The target is an acylphosphatase from Trypanosomatidae.

Target sequence: MSESLVQYRIFVSGHVQGVFYRKYTALEAAKLGVAGFVRNLPDGRVEISAEGTKDQVEALVKWCHTGPPKAKVESVDVEDCTGMTPQGDGADATATPPAKSFVVIR

Starting nanobody (both chains are numbered sequentially): DVQLVESGGGLVQAGGSLRLSCAASGFTFSDHSMYWGRQAPGKGREWVSGIYAYPGYTAYASSVKGRFTISRDNAKNTLYLQMNNLKPEDTALYYCVKVGRIRYYGGRKTYDPAYWGQGTQVTVSS

Here is the predicted structure of the unmutated complex.
Amino acid sequence: MSESLVQYRIFVSGHVQGVFYRKYTALEAAKLGVAGFVRNLPDGRVEISAEGTKDQVEALVKWCHTGPPKAKVESVDVEDCTGMTPQGDGADATATPPAKSFVVIR
Amino acid sequence: DVQLVESGGGLVQAGGSLRLSCAASGFTFSDHSMYWGRQAPGKGREWVSGIYAYPGYTAYASSVKGRFTISRDNAKNTLYLQMNNLKPEDTALYYCVKVGRIRYYGGRKTYDPAYWGQGTQVTVSS
């Protein structure tokens, strides 16, 4: 049975930067077949854009509650942004292709 | 109380332009992703364009890409949609939406629901 693709934006709060969260997220996403990106935010959170089937993306959300061994996750906020594809800033009308893999943004 | 108030709609000839605004209140605007949707007569709702809360990445439906530009002004709690080269098929009620969130904290699950405005009518004559 074919499932629709979903896109979630995941925000992870707690002691989550400086603990290899981005590296471990990319490894987990590759294992699950989830496309998107992960990056640190200036406010100390980690942001993840995750695209895949609902089952794949929810498995990544579940993993985010634990994170890497040294992380101490306090909360996970999830926005359902299905249909929103990262395309760069503002007025640029040129589409960035949908993510085909999962990347770390520095 | 969350409120989303759209404005800037109207009647315009094909090829023309309009700028829609959505004034937001009752929540921390800068912390939420927002999008514009529309509903044409006799059709279901259609997602048009979205903008992430941080750092402001944007996305567009293929039918409007290159013609519409979404933006936000966090200081004014306002979402915008600049619509250029309008076509009759763009005729619709346009509404802005605050994306909902599910927060998982301490083994609890809480909901910050999606909200949407009443909309502003855009009518494009041929």
């Amino acid at each position: 049975m074919s499932e629709s693709l979903v896109q979630y934006r995941i925000f992870v709060s707690g002691h989550v930067q400086g603990v290899f969260y981005r590296k471990y997220t990319a490894l987990e996403a590759a294992k699950l077949g989830v496309a998107g990106f992960v990056r640190n935010l200036p406010d100390g959170r980690v942001e993840i854009s995750a695209e895949g089937t609902k089952d794949q993306v929810e498995a990544l959300v579940k993993w985010c509650h634990t994170g890497p061994p040294k992380a101490k996750v306090e909360s996970v906020d999830v926005e359902d942004c299905t249909g929103m594809t990262p395309q760069g800033d503002g007025a640029d009308a040129t589409a960035t292709p949908p993510a085909k893999s999962f990347v770390v943004i520095r | 109380d969350v409120q989303l108030v759209e404005s800037g709609g109207g009647l315009v000839q094909a090829g023309g332009s309009l700028r829609l605004s959505c004034a937001a209140s009752g929540f921390t605007f800068s912390d939420h992703s927002m999008y514009w949707g529309r509903q044409a007569p006799g059709k279901g709702r259609e997602w048009v364009s979205g903008i992430y809360a941080y750092p402001g990445y944007t996305a567009y439906a293929s039918s409007v890409k290159g013609r519409f530009t979404i933006s936000r002004d966090n200081a004014k709690n306002t979402l915008y949609l600049q619509m250029n080269n309008l076509k009759p098929e763009d005729t619709a009620l346009y509404y802005c939406v605050k994306v909902g969130r599910i927060r998982y904290y301490g083994g609890r699950k809480t909901y910050d629901p999606a909200y949407w405005g009443q909309g502003t009518q855009v009518t494009v004559s041929s």

Every structure and binding outcome here is a computed prediction, and nothing has been measured.

Variant P55T is predicted to behave as a binder equivalent to the starting design. In CDR2, the proline rests against the target's R39, while the threonine touches target F37 instead. The binder's Y54 also picks up contacts with target F11 and R45, but the rearrangement brings no net gain, so the starting design remains the baseline.

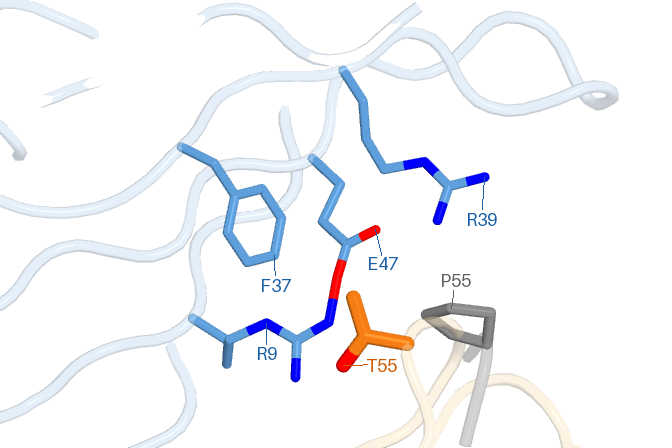
P55T near target R9, F37, R39 and E47, with the old side chain in gray, the new one in orange and target residues in blue. Each close-up shows one of several predicted models, with close polar atoms joined by dashes; a bond that most other predictions lack is treated as absent in the text.

For predicted binding to the target, G100A is neutral. Glycine and alanine alike only graze target V78, E79 and D80 from this CDR3 position, and the binder's neighboring V99 loses its contact with target E79. The baseline stays.

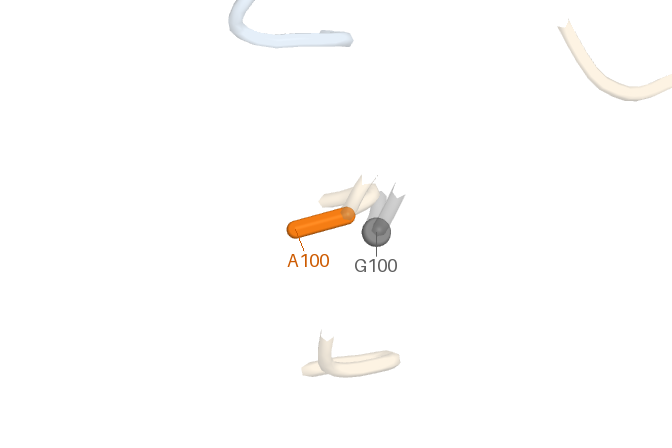
G100A, with no target residue close enough to be drawn.

Here's what S33Y, Y54S and G56Y do to this binder: they lower predicted affinity. In CDR1, position 33 trades a hydrogen bond to target E79 for contact with C81 and M84. Shrinking Y54 to serine gives up a backbone hydrogen bond to target R9 and packing against L41 and P42, and the new Y56 finds no steady partner. Either loss could account for the drop.

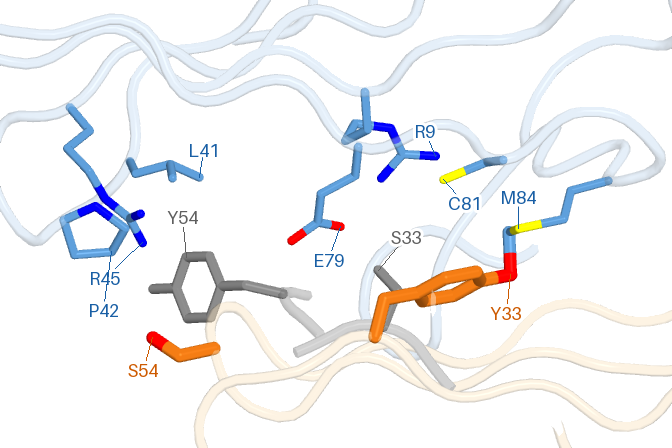
Y54S and S33Y, with target R9, L41, P42, R45, E79, C81 and M84.

Variant A59T is expected to bind about as well as the baseline. The CDR2 alanine sits against target T85, whereas threonine forms a hydrogen bond to the backbone of target M84. It looks like an even trade, and it is not carried forward.

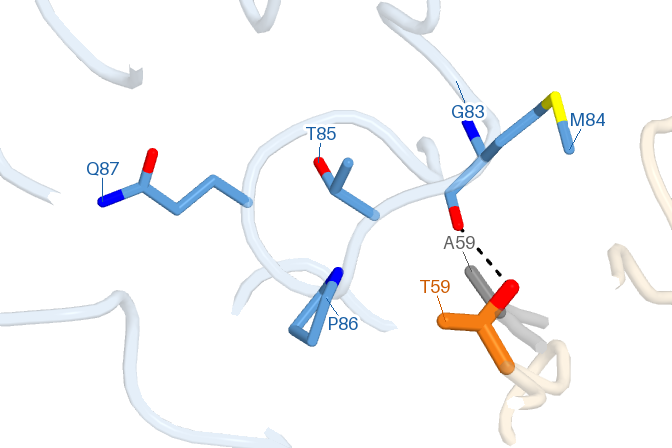
A59T beside the target loop from G83 to Q87.

For modelled binding, the CDR3 combination V99L, G100K, Y104L and Y105F is neutral. L99 keeps target E79 and adds M84, while K100 stays peripheral. L104 no longer reaches target V78, but still lies against H65 and V76 and keeps the backbone hydrogen bond to V76. F105 covers target E74 and S75 as tyrosine does, suggesting that the hydroxyl is dispensable. The baseline is unchanged.

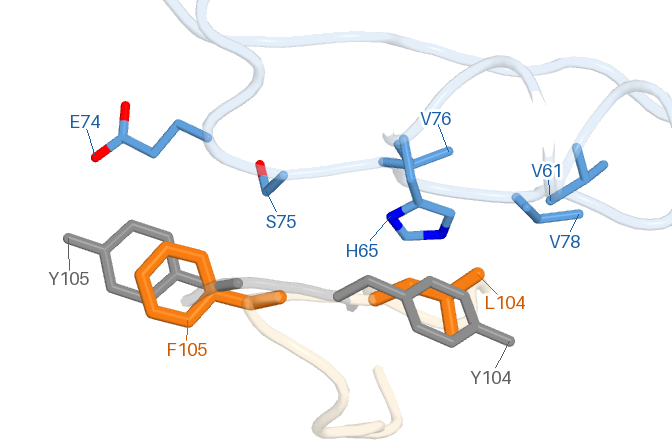
Y104L and Y105F, with target V61, H65, E74, S75, V76 and V78.

Here's what Y57L, I102K, Y104Q and Y105N do: they sharply lower predicted affinity. The variant cannot be placed on the target with confidence, so there are no new contacts to read. In the baseline, Y57 only brushes target R39, I102 pairs its backbone with target V78, and Y104 and Y105 cover the target's H65 and its strand from E74 to V78. Replacing both CDR3 rings with small polar amides is a plausible cause, though not an isolated one.

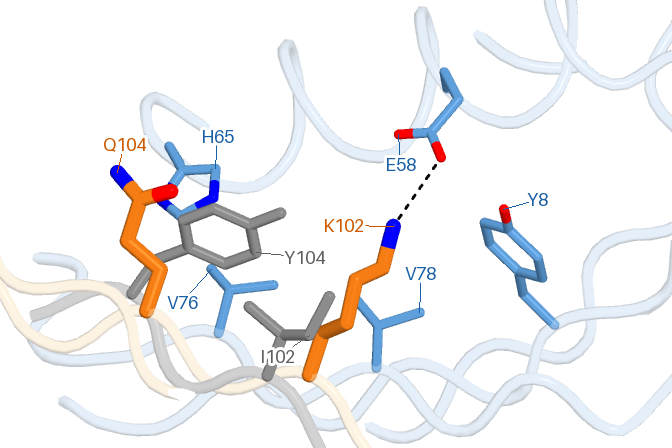
Y104Q and I102K, with target Y8, E58, H65, V76 and V78.

Variant H32Y, G100A, R103Y is predicted to be a compromised binder, and its pose shifts. A100 gains a backbone hydrogen bond with target D80, but Y32 loses the histidine's faint touch on target E79. Y103 has no steady contact where arginine formed a salt bridge with target D77, and the binder's R101 also loses its bridge to E79. Weaker charge pairing along this acidic strand probably outweighs the gains.

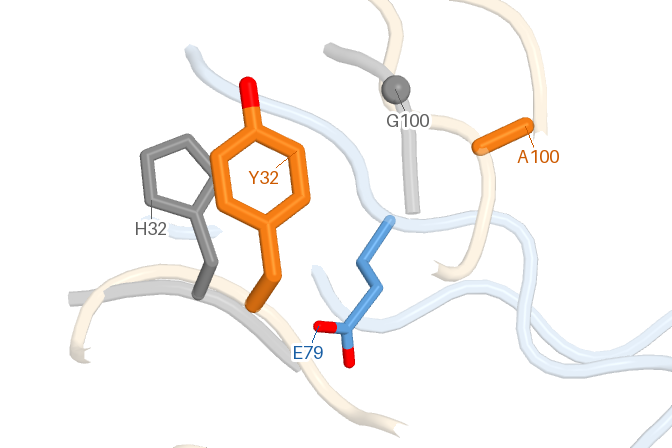
G100A and H32Y, with target E79.

For predicted binding, the set P55T, Y57D, G100A and I102T is beneficial, and it becomes the new baseline. D57 forms a salt bridge with target R39, which the tyrosine hardly reached, and T55 keeps the proline's contact with that arginine while adding a hydrogen bond. In CDR3, A100 makes a backbone hydrogen bond with target D80, and T102 preserves the one with V78.

An acid and a hydroxyl are natural partners for an arginine. Still, P55T and G100A were each neutral alone, so the gain may come from the other mutations or from the combination.

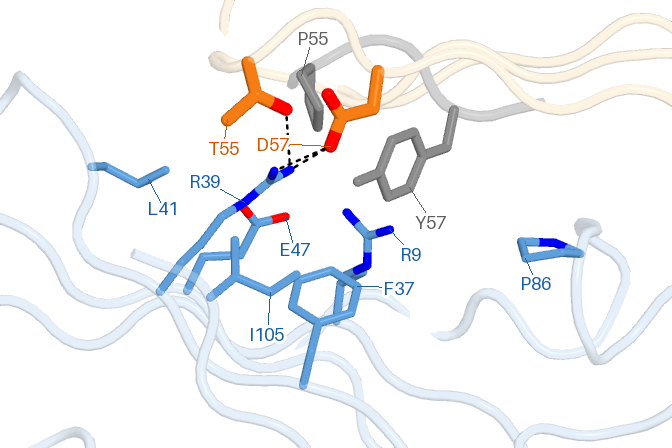
Y57D and P55T, with target R39 and nearby R9, F37, L41, E47 and P86.

Here's what Y35Q, I51V, D57Y and R103K do: they leave predicted affinity about the same. Q35 still touches target M84, and V51 remains at its fringe. Y57 trades the salt bridge with target R39 for contact with P86, and K103 stays against target D77 without bridging to it. New contacts elsewhere, including a salt bridge from the binder's D31 to target R45, may compensate. The baseline holds, though neither lost bridge appears indispensable.

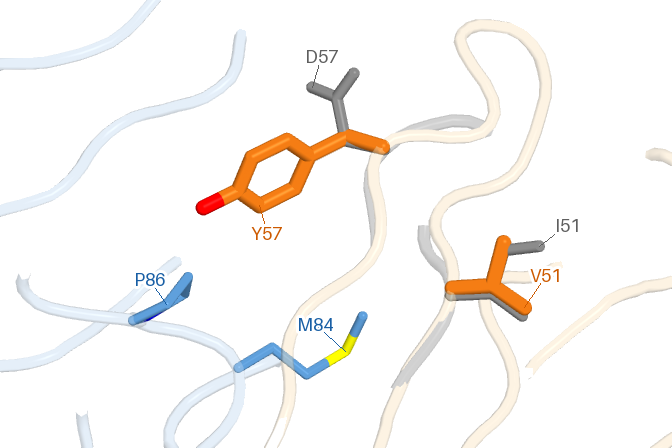
D57Y and I51V near target M84 and P86, with the old binder laid onto the new pose.

Variant V99Q is modelled as a weaker binder. Valine fits against target E79 and C81, while the longer, polar glutamine contacts M84 instead. Next door, the binder's A100 loses its backbone hydrogen bond with target D80. Since leucine was tolerated in an earlier combination, a nonpolar side chain here probably helps seat CDR3 against the strand.

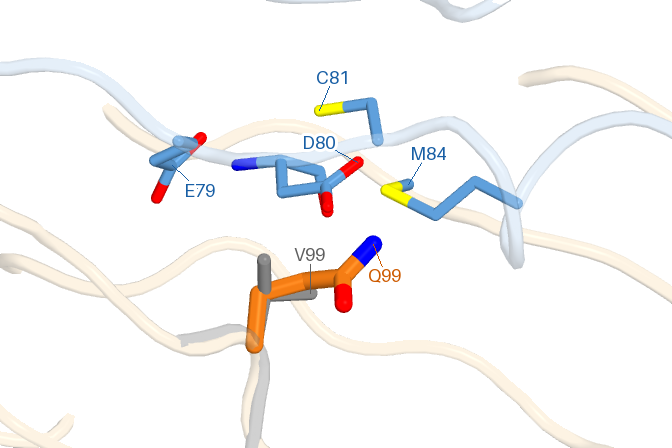
V99Q, with target E79, D80, C81 and M84.

For predicted binding, Y104E is strongly detrimental. The tyrosine spans target H65, V76 and V78. Glutamate hydrogen bonds to H65 and keeps the backbone bond to V76, but stops packing against both valines, and the salt bridge from the binder's D57 to target R39 disappears too. A charged group seems a poor substitute for a ring on this largely nonpolar patch.

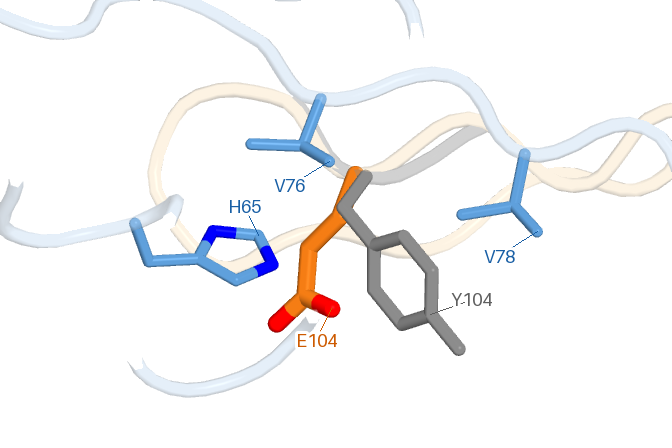
Y104E, with target H65, V76 and V78.

Here's what Y104M does to this binder: it lowers predicted affinity. Methionine retains contact with target H65 and the backbone bond to V76, yet it too gives up the packing against V76 and V78. It costs less than glutamate, consistent with a preference for nonpolar groups, but its slim, flexible chain apparently covers the patch less well than tyrosine.

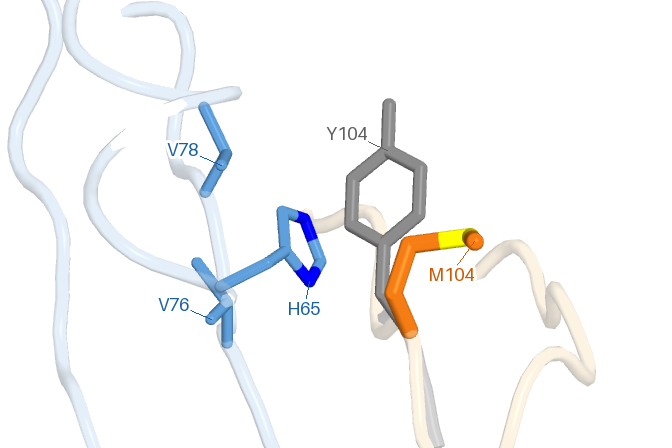
Y104M, with target H65, V76 and V78.

Variant Y54R, T102I, Y104M is predicted to be a severely compromised binder. Y54 lies against target F11 and R45, whereas R54 loses that packing and puts a positive charge near R45, as the binder's R101 now does too. I102 keeps the backbone bond with target V78, and this time M104 reaches the same residues as tyrosine. The drop exceeds that of Y104M alone, and repulsion around target R45 is the likeliest reason.

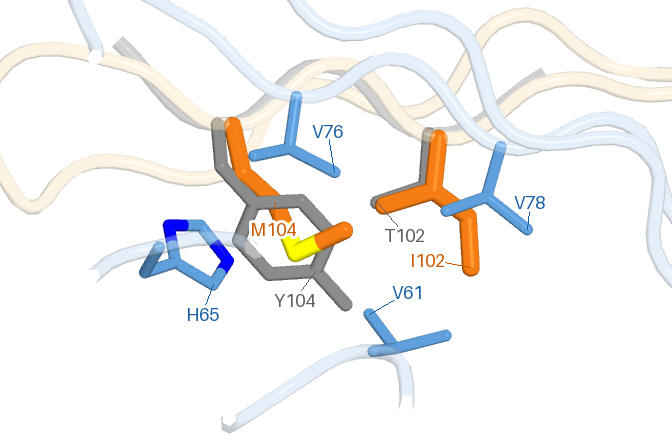
Y104M and T102I, with target V61, H65, V76 and V78.

For expected binding, the set H32Y, Y52D, A53K and T55Q is detrimental. D52 forms a salt bridge with target R9, and K53 forms one with E79 while touching F11. However, the Y52 ring no longer covers target R9, C81 and M84, Q55 lacks threonine's hydrogen bond to R39, and the binder's R101 loses its bridge to E79. Y32 remains marginal. The new charge pairs apparently do not repay what is lost.

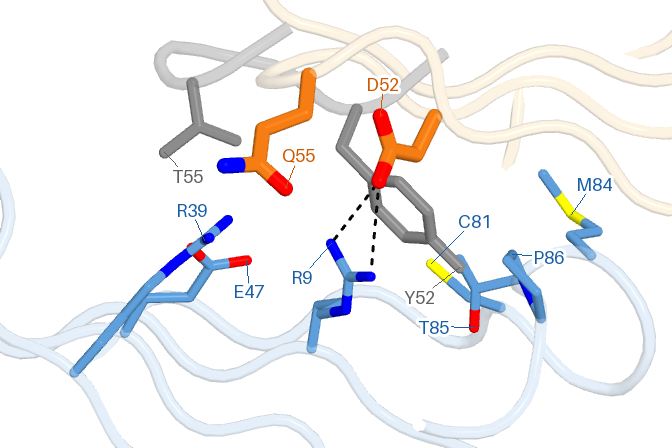
Y52D and T55Q, with target R9, R39, E47, C81, M84, T85 and P86.

Here's what H32F, G106R and K109R do: they raise predicted affinity, and all are carried into the new baseline. Like the residues they replace, F32 in CDR1 only skims target E79, R106 in CDR3 only skims target E74, and R109 has no steady partner. The binder's R101 even loses its salt bridge with E79. The contacts do not explain this gain.

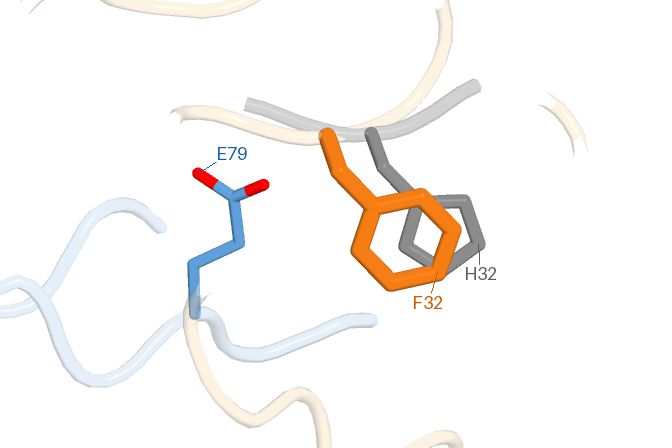
H32F, with target E79.

Variant A100N, Y104R, Y105N is modelled as a far weaker binder. N100 hydrogen bonds to the backbone of target D80, replacing alanine's backbone-to-backbone bond. R104 reaches a salt bridge with target E58 and touches V61 and V78, but no longer lies against H65 and V76. N105 keeps target S75 and loses E74, and the binder's Y54 and D57 let go of target R45 and R39. Again, new polar contacts seem unable to replace the two rings.

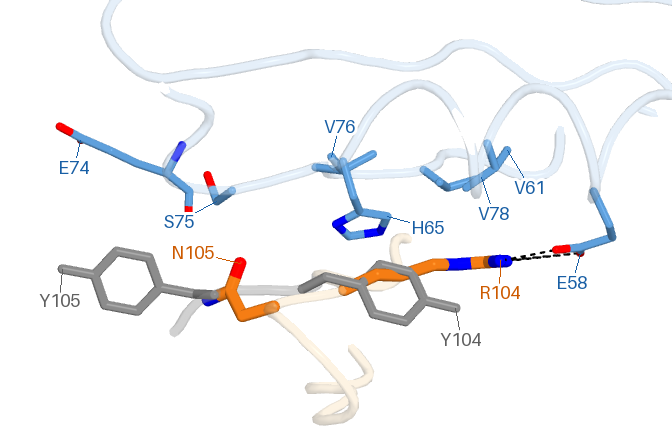
Y104R and Y105N, with target E58, V61, H65, E74, S75, V76 and V78.

For computed binding, the set D57S, Y105G and R108G is strongly detrimental. S57 loses the aspartate's salt bridges with target R9 and R39, and G105 has no side chain to lay over target E74 and S75. Position 108 has no steady contact before or after, though the added glycines could loosen CDR3. Because losing D57 was tolerated in an earlier combination, the missing ring is a reasonable suspect, but the effects cannot be separated.

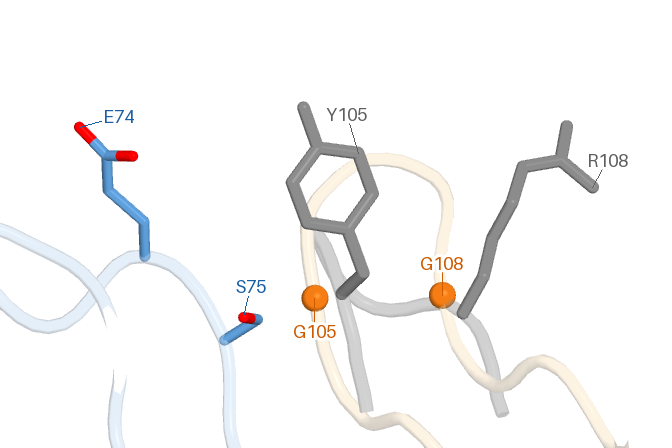
Y105G and R108G, with target E74 and S75.

Here's what D112S does to this binder: it raises predicted affinity and becomes the baseline. Neither residue at this CDR3 position makes steady contact with the target, but the binder's R101 regains its salt bridge with target E79. Removing a negative charge may free that arginine or suit the acidic surface nearby. This is tentative, since the same bridge also returned in much weaker variants.

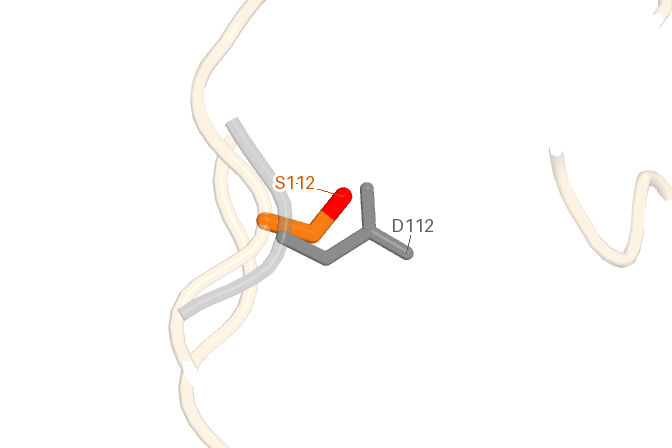
D112S, with no target residue close enough to be drawn.

The best design overall carries H32F, P55T, Y57D, G100A, I102T, G106R, K109R and D112S. It has a confidently modelled interface and is predicted to bind far better than the starting nanobody.

Final sequence: DVQLVESGGGLVQAGGSLRLSCAASGFTFSDFSMYWGRQAPGKGREWVSGIYAYTGDTAYASSVKGRFTISRDNAKNTLYLQMNNLKPEDTALYYCVKVARTRYYRGRRTYSPAYWGQGTQVTVSS

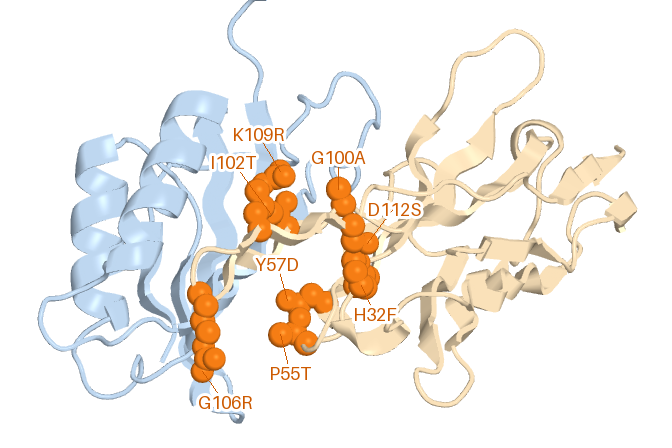
The whole final complex, with the target in pale blue, the binder in pale orange and the side chains that differ from the start as orange spheres.

Against this target, the predictions favor a CDR3 that runs along the strand from E74 to D80, with binder positions 100, 102 and 104 pairing their backbones with target D80, V78 and V76. The clearest side-chain preferences are tyrosine at 104, covering target H65, V76 and V78, and a nonpolar residue such as valine at 99. An aromatic at 105 suits target E74 and S75, while arginines at 101 and 103 complement target D77 and E79.

Beyond that strand, the favored design keeps S33 hydrogen bonded to target E79 and gathers Y35, W47 and Y52 around target M84. Y54 lies against target F11 and R45, and an acid at 57 meets target R39, although that bridge can be traded for other contacts. Positions with little direct contact also matter, as serine's advantage over aspartate at 112 shows.

The predictions argue against charged or polar replacements at 104, glutamine at 99, and more positive charge near target R45. They also disfavor combinations that strip the rings from 52, 54 or 105, even when new salt bridges appear in exchange.